Our target was an antibiotic biosynthesis monooxygenase from Actinomycetes, or possibly one domain of it: MYARVVVYTHQDDKVELEAKARAGVIPIVSGTPGYISYGVMFDDDRVVSISQWESEEHARSADAELAAWVKANTTMTSETRITGDLAWLELASRTPEA

We began with this 85-residue minibinder: SKKKKKLKEKIKEEAKKISDAFEENYEILSPSIKELVREALLRAYAQVASPDAKASEDELEYLLRYVKVVLRFLKEEIEAKKAAQ

Predicted starting complex, target first:
Amino acid sequence: MYARVVVYTHQDDKVELEAKARAGVIPIVSGTPGYISYGVMFDDDRVVSISQWESEEHARSADAELAAWVKANTTMTSETRITGDLAWLELASRTPEA
Amino acid sequence: SKKKKKLKEKIKEEAKKISDAFEENYEILSPSIKELVREALLRAYAQVASPDAKASEDELEYLLRYVKVVLRFLKEEIEAKKAAQ
Repeated sequence: MYARVVVYTHQDDKVELEAKARAGVIPIVSGTPGYISYGVMFDDDRVVSISQWESEEHARSADAELAAWVKANTTMTSETRITGDLAWLELASRTPEA
Repeated sequence: SKKKKKLKEKIKEEAKKISDAFEENYEILSPSIKELVREALLRAYAQVASPDAKASEDELEYLLRYVKVVLRFLKEEIEAKKAAQ
């Protein structure tokens, strides 16, 4: 499982970015073969995306379309990109009922 | 709690505007705008209709801003789609 973390800087309104990205980015990533998950944090001057893919090659297949969308619709600029195999993911258990 | 009640009323008002515009214009909307609207209405309903909702005043203020932005995007797409025929 391939993981990617990207940190962007931006000059946009974070509420507008969240709504715009929900409409524009999710169709791109969810339509890309090998997509597993996509999470995003929107802050006043930064955006951090966290994604998981079946492989690096699958993630790369979305890069051109994602970059074009970001350029056309936001002031976001990629500052940091961290990628690698996800060693493990620990999720909280569902709280038992009763 | 008085401020939370007022915020929830405003969110409900915006959600109704979204729902009305969505239903009236459904056939011309892109799939991505349809999903944005559905998600926004679900978030709004979860906070304004449930007695068990736990959102803080700050979270409700953010949600109000968010639903206002979604309404604006919805209206902008409707205008753009009608102008493009």

The site was a helical stretch of the target, where Val15, Ala19 and Ala23 offered a low, nonpolar surface. Around it stood the target's charged Lys14, Glu16, Glu18, Lys20 and Arg22, with Asp13 at one end and Ile26 and Pro27 at the other. The binder met it with helices 2 and 3. Every structure and binding outcome we will see was computed, and none was measured. A script chose the mutations, which I will always name by binder position.

The first mutant combined Glu39Asp and Tyr62Trp. Glu39, on helix 2, lay against the target's Arg22. Tyr62, on helix 3, rested on the target's Lys14, Val15 and Glu18 and hydrogen-bonded to that glutamate. The pair was likely a setback. No reliable pose emerged, so the new contacts were unknown. Tryptophan is bulkier and lacks tyrosine's hydroxyl, while aspartate shortens the acid's reach, and either could have mattered.

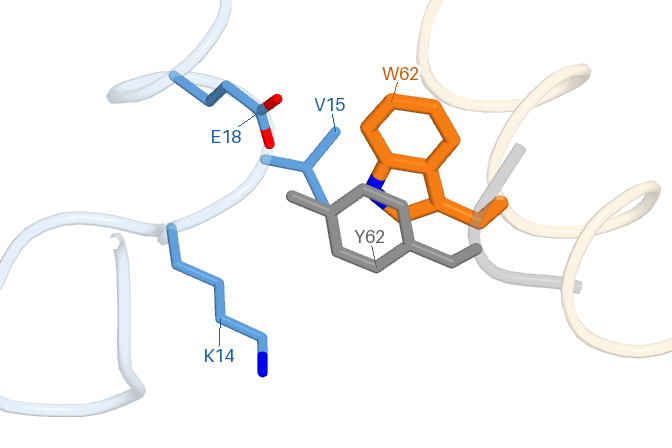
Tyr62Trp beside the target's Lys14, Val15 and Glu18, with the old side chain gray, the new one orange and target residues blue. Throughout, dashed lines are the polar contacts of just the one model drawn; the description keeps to bonds found in a majority of the models.

Again from the starting design, we had Glu39Arg, at the contact with the target's Arg22, and Val70Ala, where helix 3 just grazed the target's Ala19. Under these mutations, predicted affinity moved downward. The binder could not be placed with confidence, but putting one arginine beside another may have introduced repulsion.

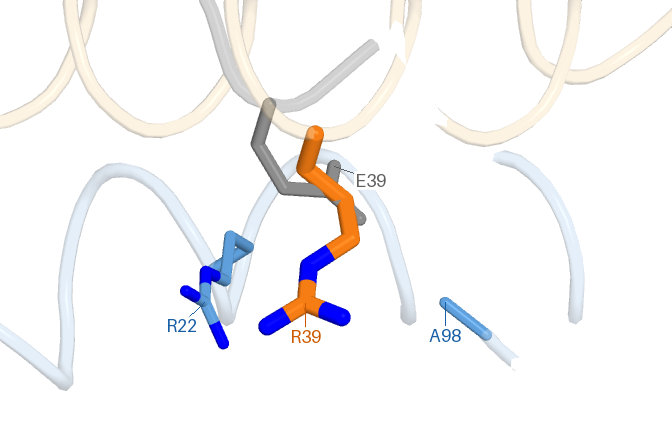
Glu39Arg with the target's Arg22 and Ala98.

Next came Leu36Lys, Tyr62His and Phe73Trp. Leu36, on helix 2, covered the target's Ala19, Arg22 and Ala23. Tyr62 supplied the hydrogen bond to the target's Glu18, and Phe73, on helix 3, leaned on its Ala19 and Lys20. The combination was a predicted loss for binding, and its pose was uncertain. Lysine may have been a poor cover for alanines, though both ring changes were suspects too.

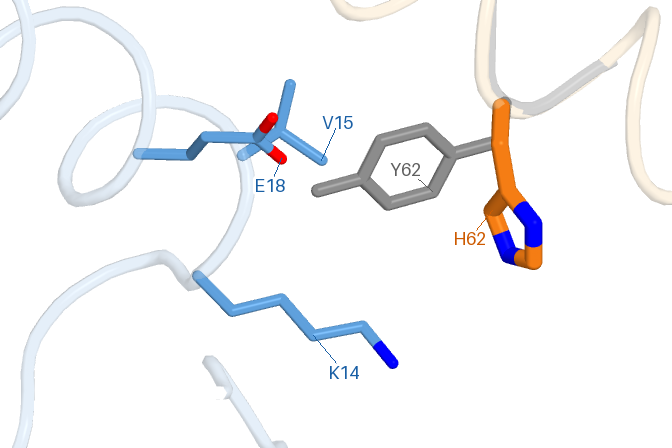
Tyr62His, overlaid on the earlier pose, with the target's Lys14, Val15 and Glu18.

Then we had Ser32Arg, Ile33Val, Arg43Gln and Arg72Lys. On helix 2, Ser32 touched the target's Ala23, while Ile33 had no lasting contact. Arg43 and Arg72 formed salt bridges with the target's Glu18 and Glu16, respectively. These mutations were expected to lower affinity for the target. Without a dependable pose, I can only suggest that removing one positive charge and reshaping another weakened the pairing with those acids.

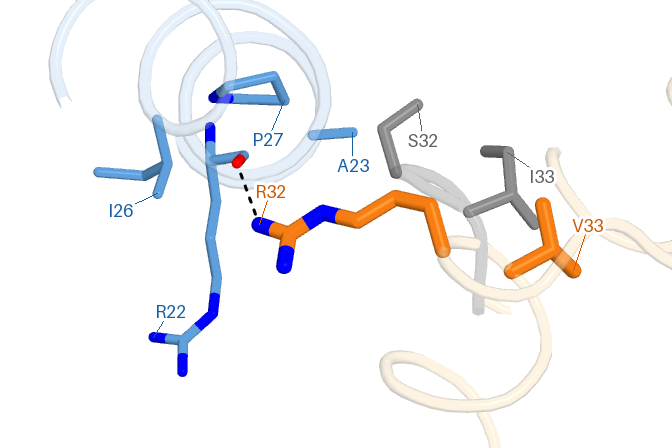
Ser32Arg and Ile33Val near the target's Arg22, Ala23, Ile26 and Pro27.

Another mutant carried Leu36Ala, Glu39Leu, Arg65Leu and Tyr66Arg. Leu36 and Glu39 both met the target's Arg22. On helix 3, Arg65 paired with the target's Asp13 and touched its Val15, while Tyr66 spread across its Val15, Glu18 and Ala19. This form was modelled to perform worse than the running best, with no clear docking arrangement. Shrinking the leucine and swapping the ring for a charge plausibly left the nonpolar patch poorly covered.

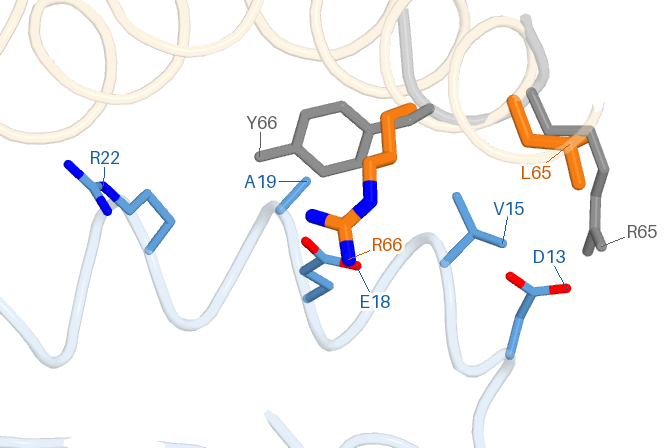
Tyr66Arg and Arg65Leu, overlaid on the earlier pose, with the target's Asp13, Val15, Glu18, Ala19 and Arg22.

Now consider Arg65Phe, Tyr66Trp and Phe73Tyr, all on helix 3. The old residues spanned the target from the Asp13 salt bridge, across Val15 and Ala19, to Lys20. This set was likely a step backward. No pose was convincing. Phenylalanine cannot form a salt bridge, and the larger rings may have crowded the target's helix.

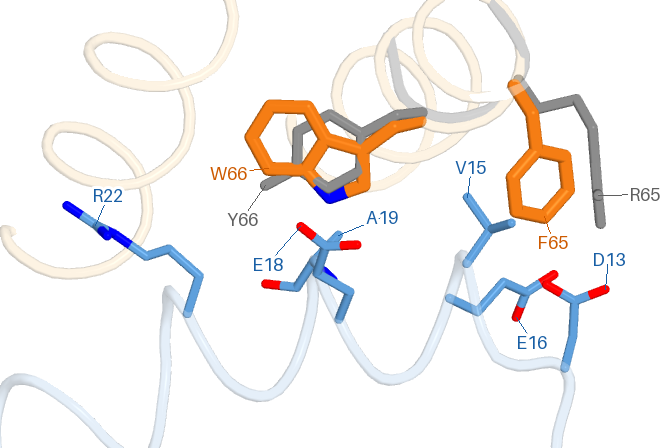
Tyr66Trp and Arg65Phe, overlaid on the earlier pose, with the target's Asp13, Val15, Glu16, Glu18, Ala19 and Arg22.

Still on the starting design, we had Lys3Ile and Ser32Gly. Lys3, on helix 1, made no steady contact, and Ser32 sat against the target's Ala23. Under this pair, computed affinity moved upward, and the mutant became the running best. Ile3 stayed clear of the target, while Gly32 only brushed its Ala23 and Pro27. Removing a side chain may have let the helices settle together, but neither mutation was tested alone.

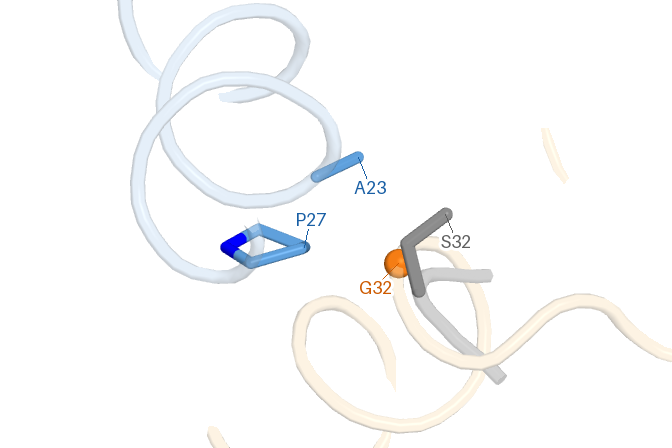
Ser32Gly beside the target's Ala23 and Pro27.

Onto that design went Glu35Gln, Leu36Lys, Val70Thr and Phe73Met. Here Glu35, on helix 2, formed a salt bridge with the target's Arg22 and touched its Ile26. Leu36, Phe73 and, faintly, Val70 all met the target's Ala19. The set was a large predicted loss for binding and yielded no trustworthy pose. Lysine at 36 had now appeared in two losing mutants, consistent with a cost for placing charge over the alanines.

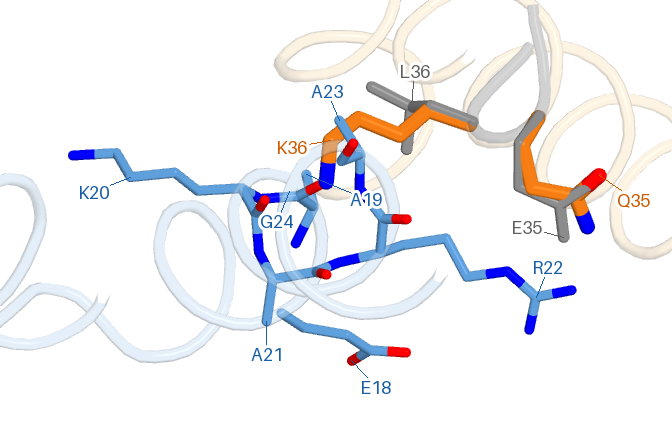
Leu36Lys and Glu35Gln, overlaid on the earlier pose, with the target's Glu18 through Gly24.

We then had Glu35Leu, Glu39Arg, Tyr62Leu and Arg65Leu. Both glutamates met the target's Arg22, although Glu39 also lay near the like charge of its Glu18. Tyr62 and Arg65 held polar links to the target's Glu18 and Asp13. These mutations were expected to lower affinity sharply, and the pose was unresolved. Leucines could make none of the old polar bonds, which may have outweighed any relief of repulsion near Glu18.

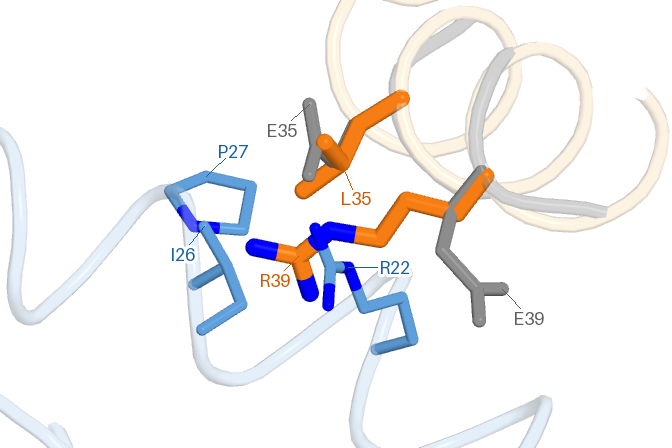
Glu39Arg and Glu35Leu, overlaid on the earlier pose, with the target's Arg22, Ile26 and Pro27.

The next mutant joined Glu35Lys, at the salt bridge to the target's Arg22, with Tyr66Phe and Phe73Tyr, whose original rings shared the target's Ala19. In the prediction, this form performed far worse than the running best. It had no settled pose. Reversing the charge beside Arg22 was a plausible cause, but losing one hydroxyl and adding another could also have hurt.

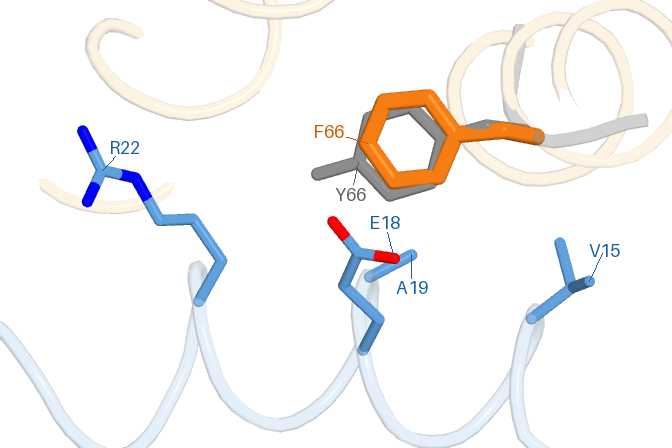
Tyr66Phe with the target's Val15, Glu18, Ala19 and Arg22.

Then came Arg38Glu, Lys54Arg and Phe73Met. Arg38, on helix 2, and Lys54, in a loop, had no regular partner on the target, whereas Phe73 rested on its Ala19 and Lys20. This was likely a large improvement, and all three mutations were carried forward. Met73 kept the contact with Ala19, and the other two remained outside the interface. Flexible methionine may have fitted the shallow surface better than a rigid ring. But it had also appeared in a heavy loss, and the other mutations could have contributed here.

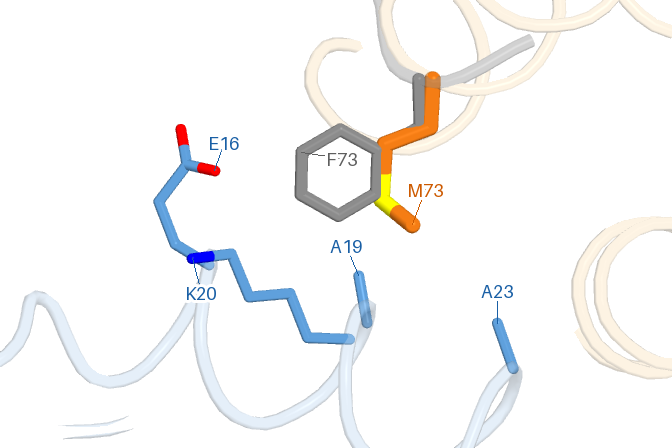
Phe73Met with the target's Glu16, Ala19, Lys20 and Ala23.

From this new running best, we had Leu36Val, Asp52Asn, Tyr62Leu and Tyr66Val. Asp52 was a loop residue without steady target contact, while the others covered the target from Lys14 to Ala23. Under these mutations, modelled affinity fell steeply, and no credible pose remained. The replacements at the interface were all nonpolar but smaller, which suggested that reach and shape mattered as well as hydrophobicity.

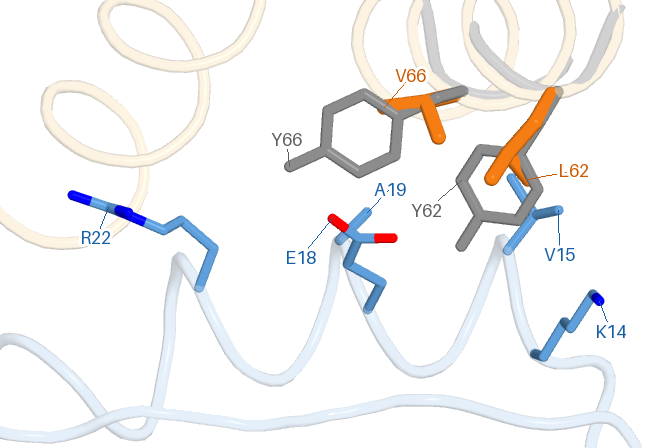
Tyr62Leu and Tyr66Val, overlaid on the earlier pose, with the target's Lys14, Val15, Glu18, Ala19 and Arg22.

Now take Arg65Pro, Tyr66Phe, Arg72Lys and Met73Leu. The arginines paired with the target's Asp13 and Glu16, while Tyr66 and Met73 both touched its Ala19. Together these were a heavy predicted loss for binding. The new contacts could not be established. Proline lacks the backbone hydrogen that a helix needs, so it may have distorted helix 3 as well as removing a salt bridge.

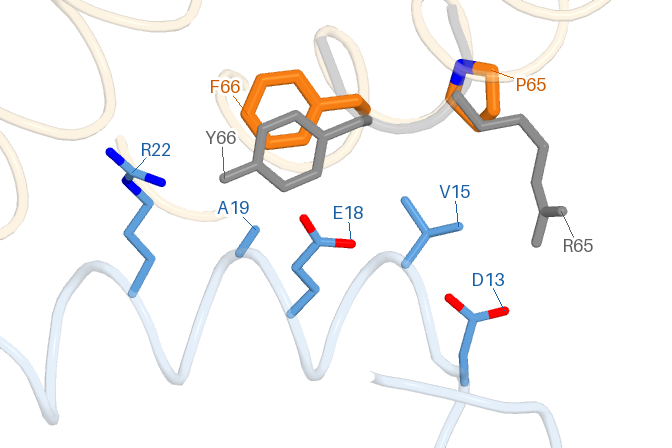
Tyr66Phe and Arg65Pro with the target's Asp13, Val15, Glu18, Ala19 and Arg22.

Another mutant brought Glu35Asn, Ala46Asn, Glu61Asp and Lys81Gln. Only Glu35 had steady target contacts, lying against Ile26 and pairing with Arg22. Ala46 was on helix 2, and the other two were on helix 3. These mutations were expected to raise affinity, and they joined the running best. Asn35 now hydrogen-bonded to Arg22 and no longer rested on Ile26, while the others still did not engage the target. Evidently a neutral partner could serve Arg22, but the contacts did not explain the gain.

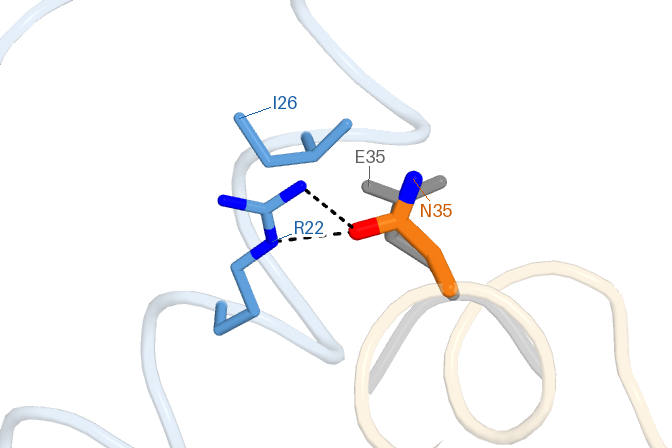
Glu35Asn with the target's Arg22 and Ile26.

On that background we had Leu36Met, Tyr62Asn and Tyr66Phe. Leu36 covered the target's Ala19, Arg22 and Ala23, and both tyrosines lay on its Val15 and Glu18. This form was computed to perform far worse than the running best. Met36 and Phe66 kept their predecessors' contacts, and the binder's Glu39 gained a salt bridge to Arg22. Asn62, however, lost hold of the target, giving up both the packing and the hydrogen bond to Glu18. That made position 62 the leading suspect, though it did not clear the other two.

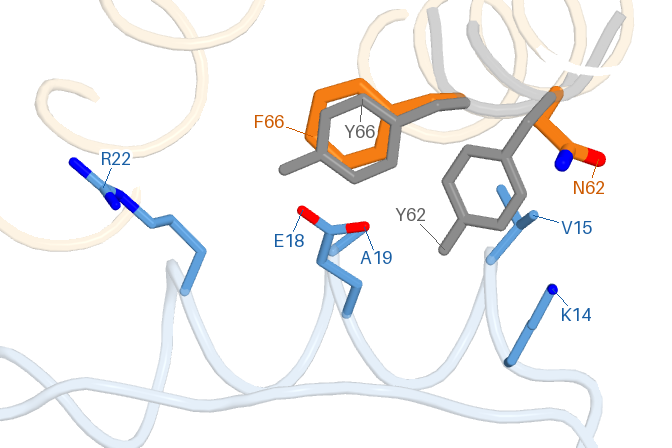
Tyr66Phe and Tyr62Asn with the target's Lys14, Val15, Glu18, Ala19 and Arg22.

Next were Arg43Lys, Tyr66Lys and Arg72Lys. The arginines bridged to the target's Glu18 and Glu16, and Tyr66 covered its Val15, Glu18 and Ala19. This was likely a major setback, with no firm placement on the target. Lysine keeps arginine's charge but not its broad hydrogen-bonding group, and at 66 it probably substituted poorly for a flat ring.

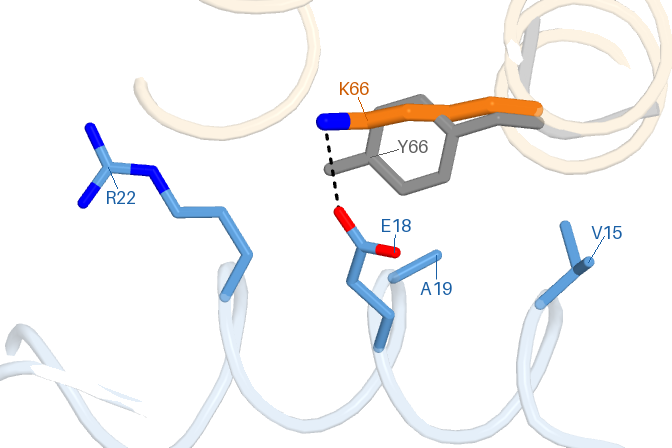
Tyr66Lys with the target's Val15, Glu18, Ala19 and Arg22.

We also had Asn35Glu, Leu36Tyr and Arg72Tyr. Asn35 hydrogen-bonded to the target's Arg22, Leu36 lay over its alanines, and Arg72 paired with its Glu16. Under these mutations, predicted affinity dropped a long way, and the pose was indeterminate. Glutamate at 35 had been compatible with earlier poses, so I would look to crowding at 36 or the missing charge at 72.

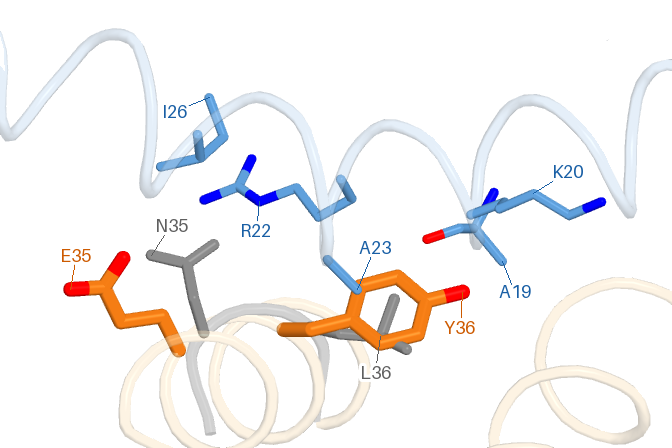
Leu36Tyr and Asn35Glu, overlaid on the earlier pose, with the target's Ala19, Lys20, Arg22, Ala23 and Ile26.

The best design overall therefore carried Lys3Ile, Ser32Gly, Glu35Asn, Arg38Glu, Ala46Asn, Lys54Arg, Glu61Asp, Phe73Met and Lys81Gln. It was predicted to bind far better than the start, with a confidently modelled interface. Here is its sequence: SKIKKKLKEKIKEEAKKISDAFEENYEILSPGIKNLVEEALLRAYNQVASPDARASEDELDYLLRYVKVVLRMLKEEIEAQKAAQ

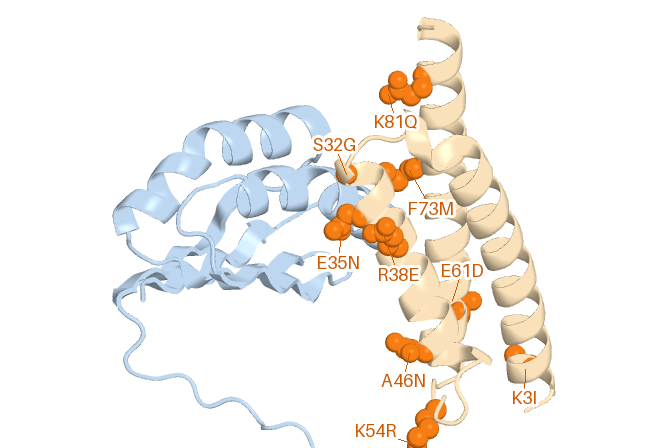
The final complex, with the target pale blue, the binder pale orange and side chains that differ from the start as orange spheres.

So what did this target want? The predictions favored a close-fitting cover for its Val15, Ala19 and Ala23, provided by the binder's Leu36, Tyr62 and Tyr66, with Tyr62 also hydrogen-bonding to the target's Glu18. Every mutant that altered one of these three fared worse, although always alongside other mutations. Around that core, they favored arginines at binder positions 43 and 72 for the target's Glu18 and Glu16. The binder's Arg65 and Val69 completed the helix 3 face, though Arg65 finally touched Val15 without its salt bridge to Asp13.

At the edges, the favored design had glycine at 32, flexible methionine at 73 over the target's Ala19 and Lys20, and Asn35 and Glu39 beside its Arg22. The predictions argued against positive charge near that arginine, charge or large changes in size over the nonpolar patch, and proline within helix 3. They favored keeping the core intact while varying the rim and the positions beyond it.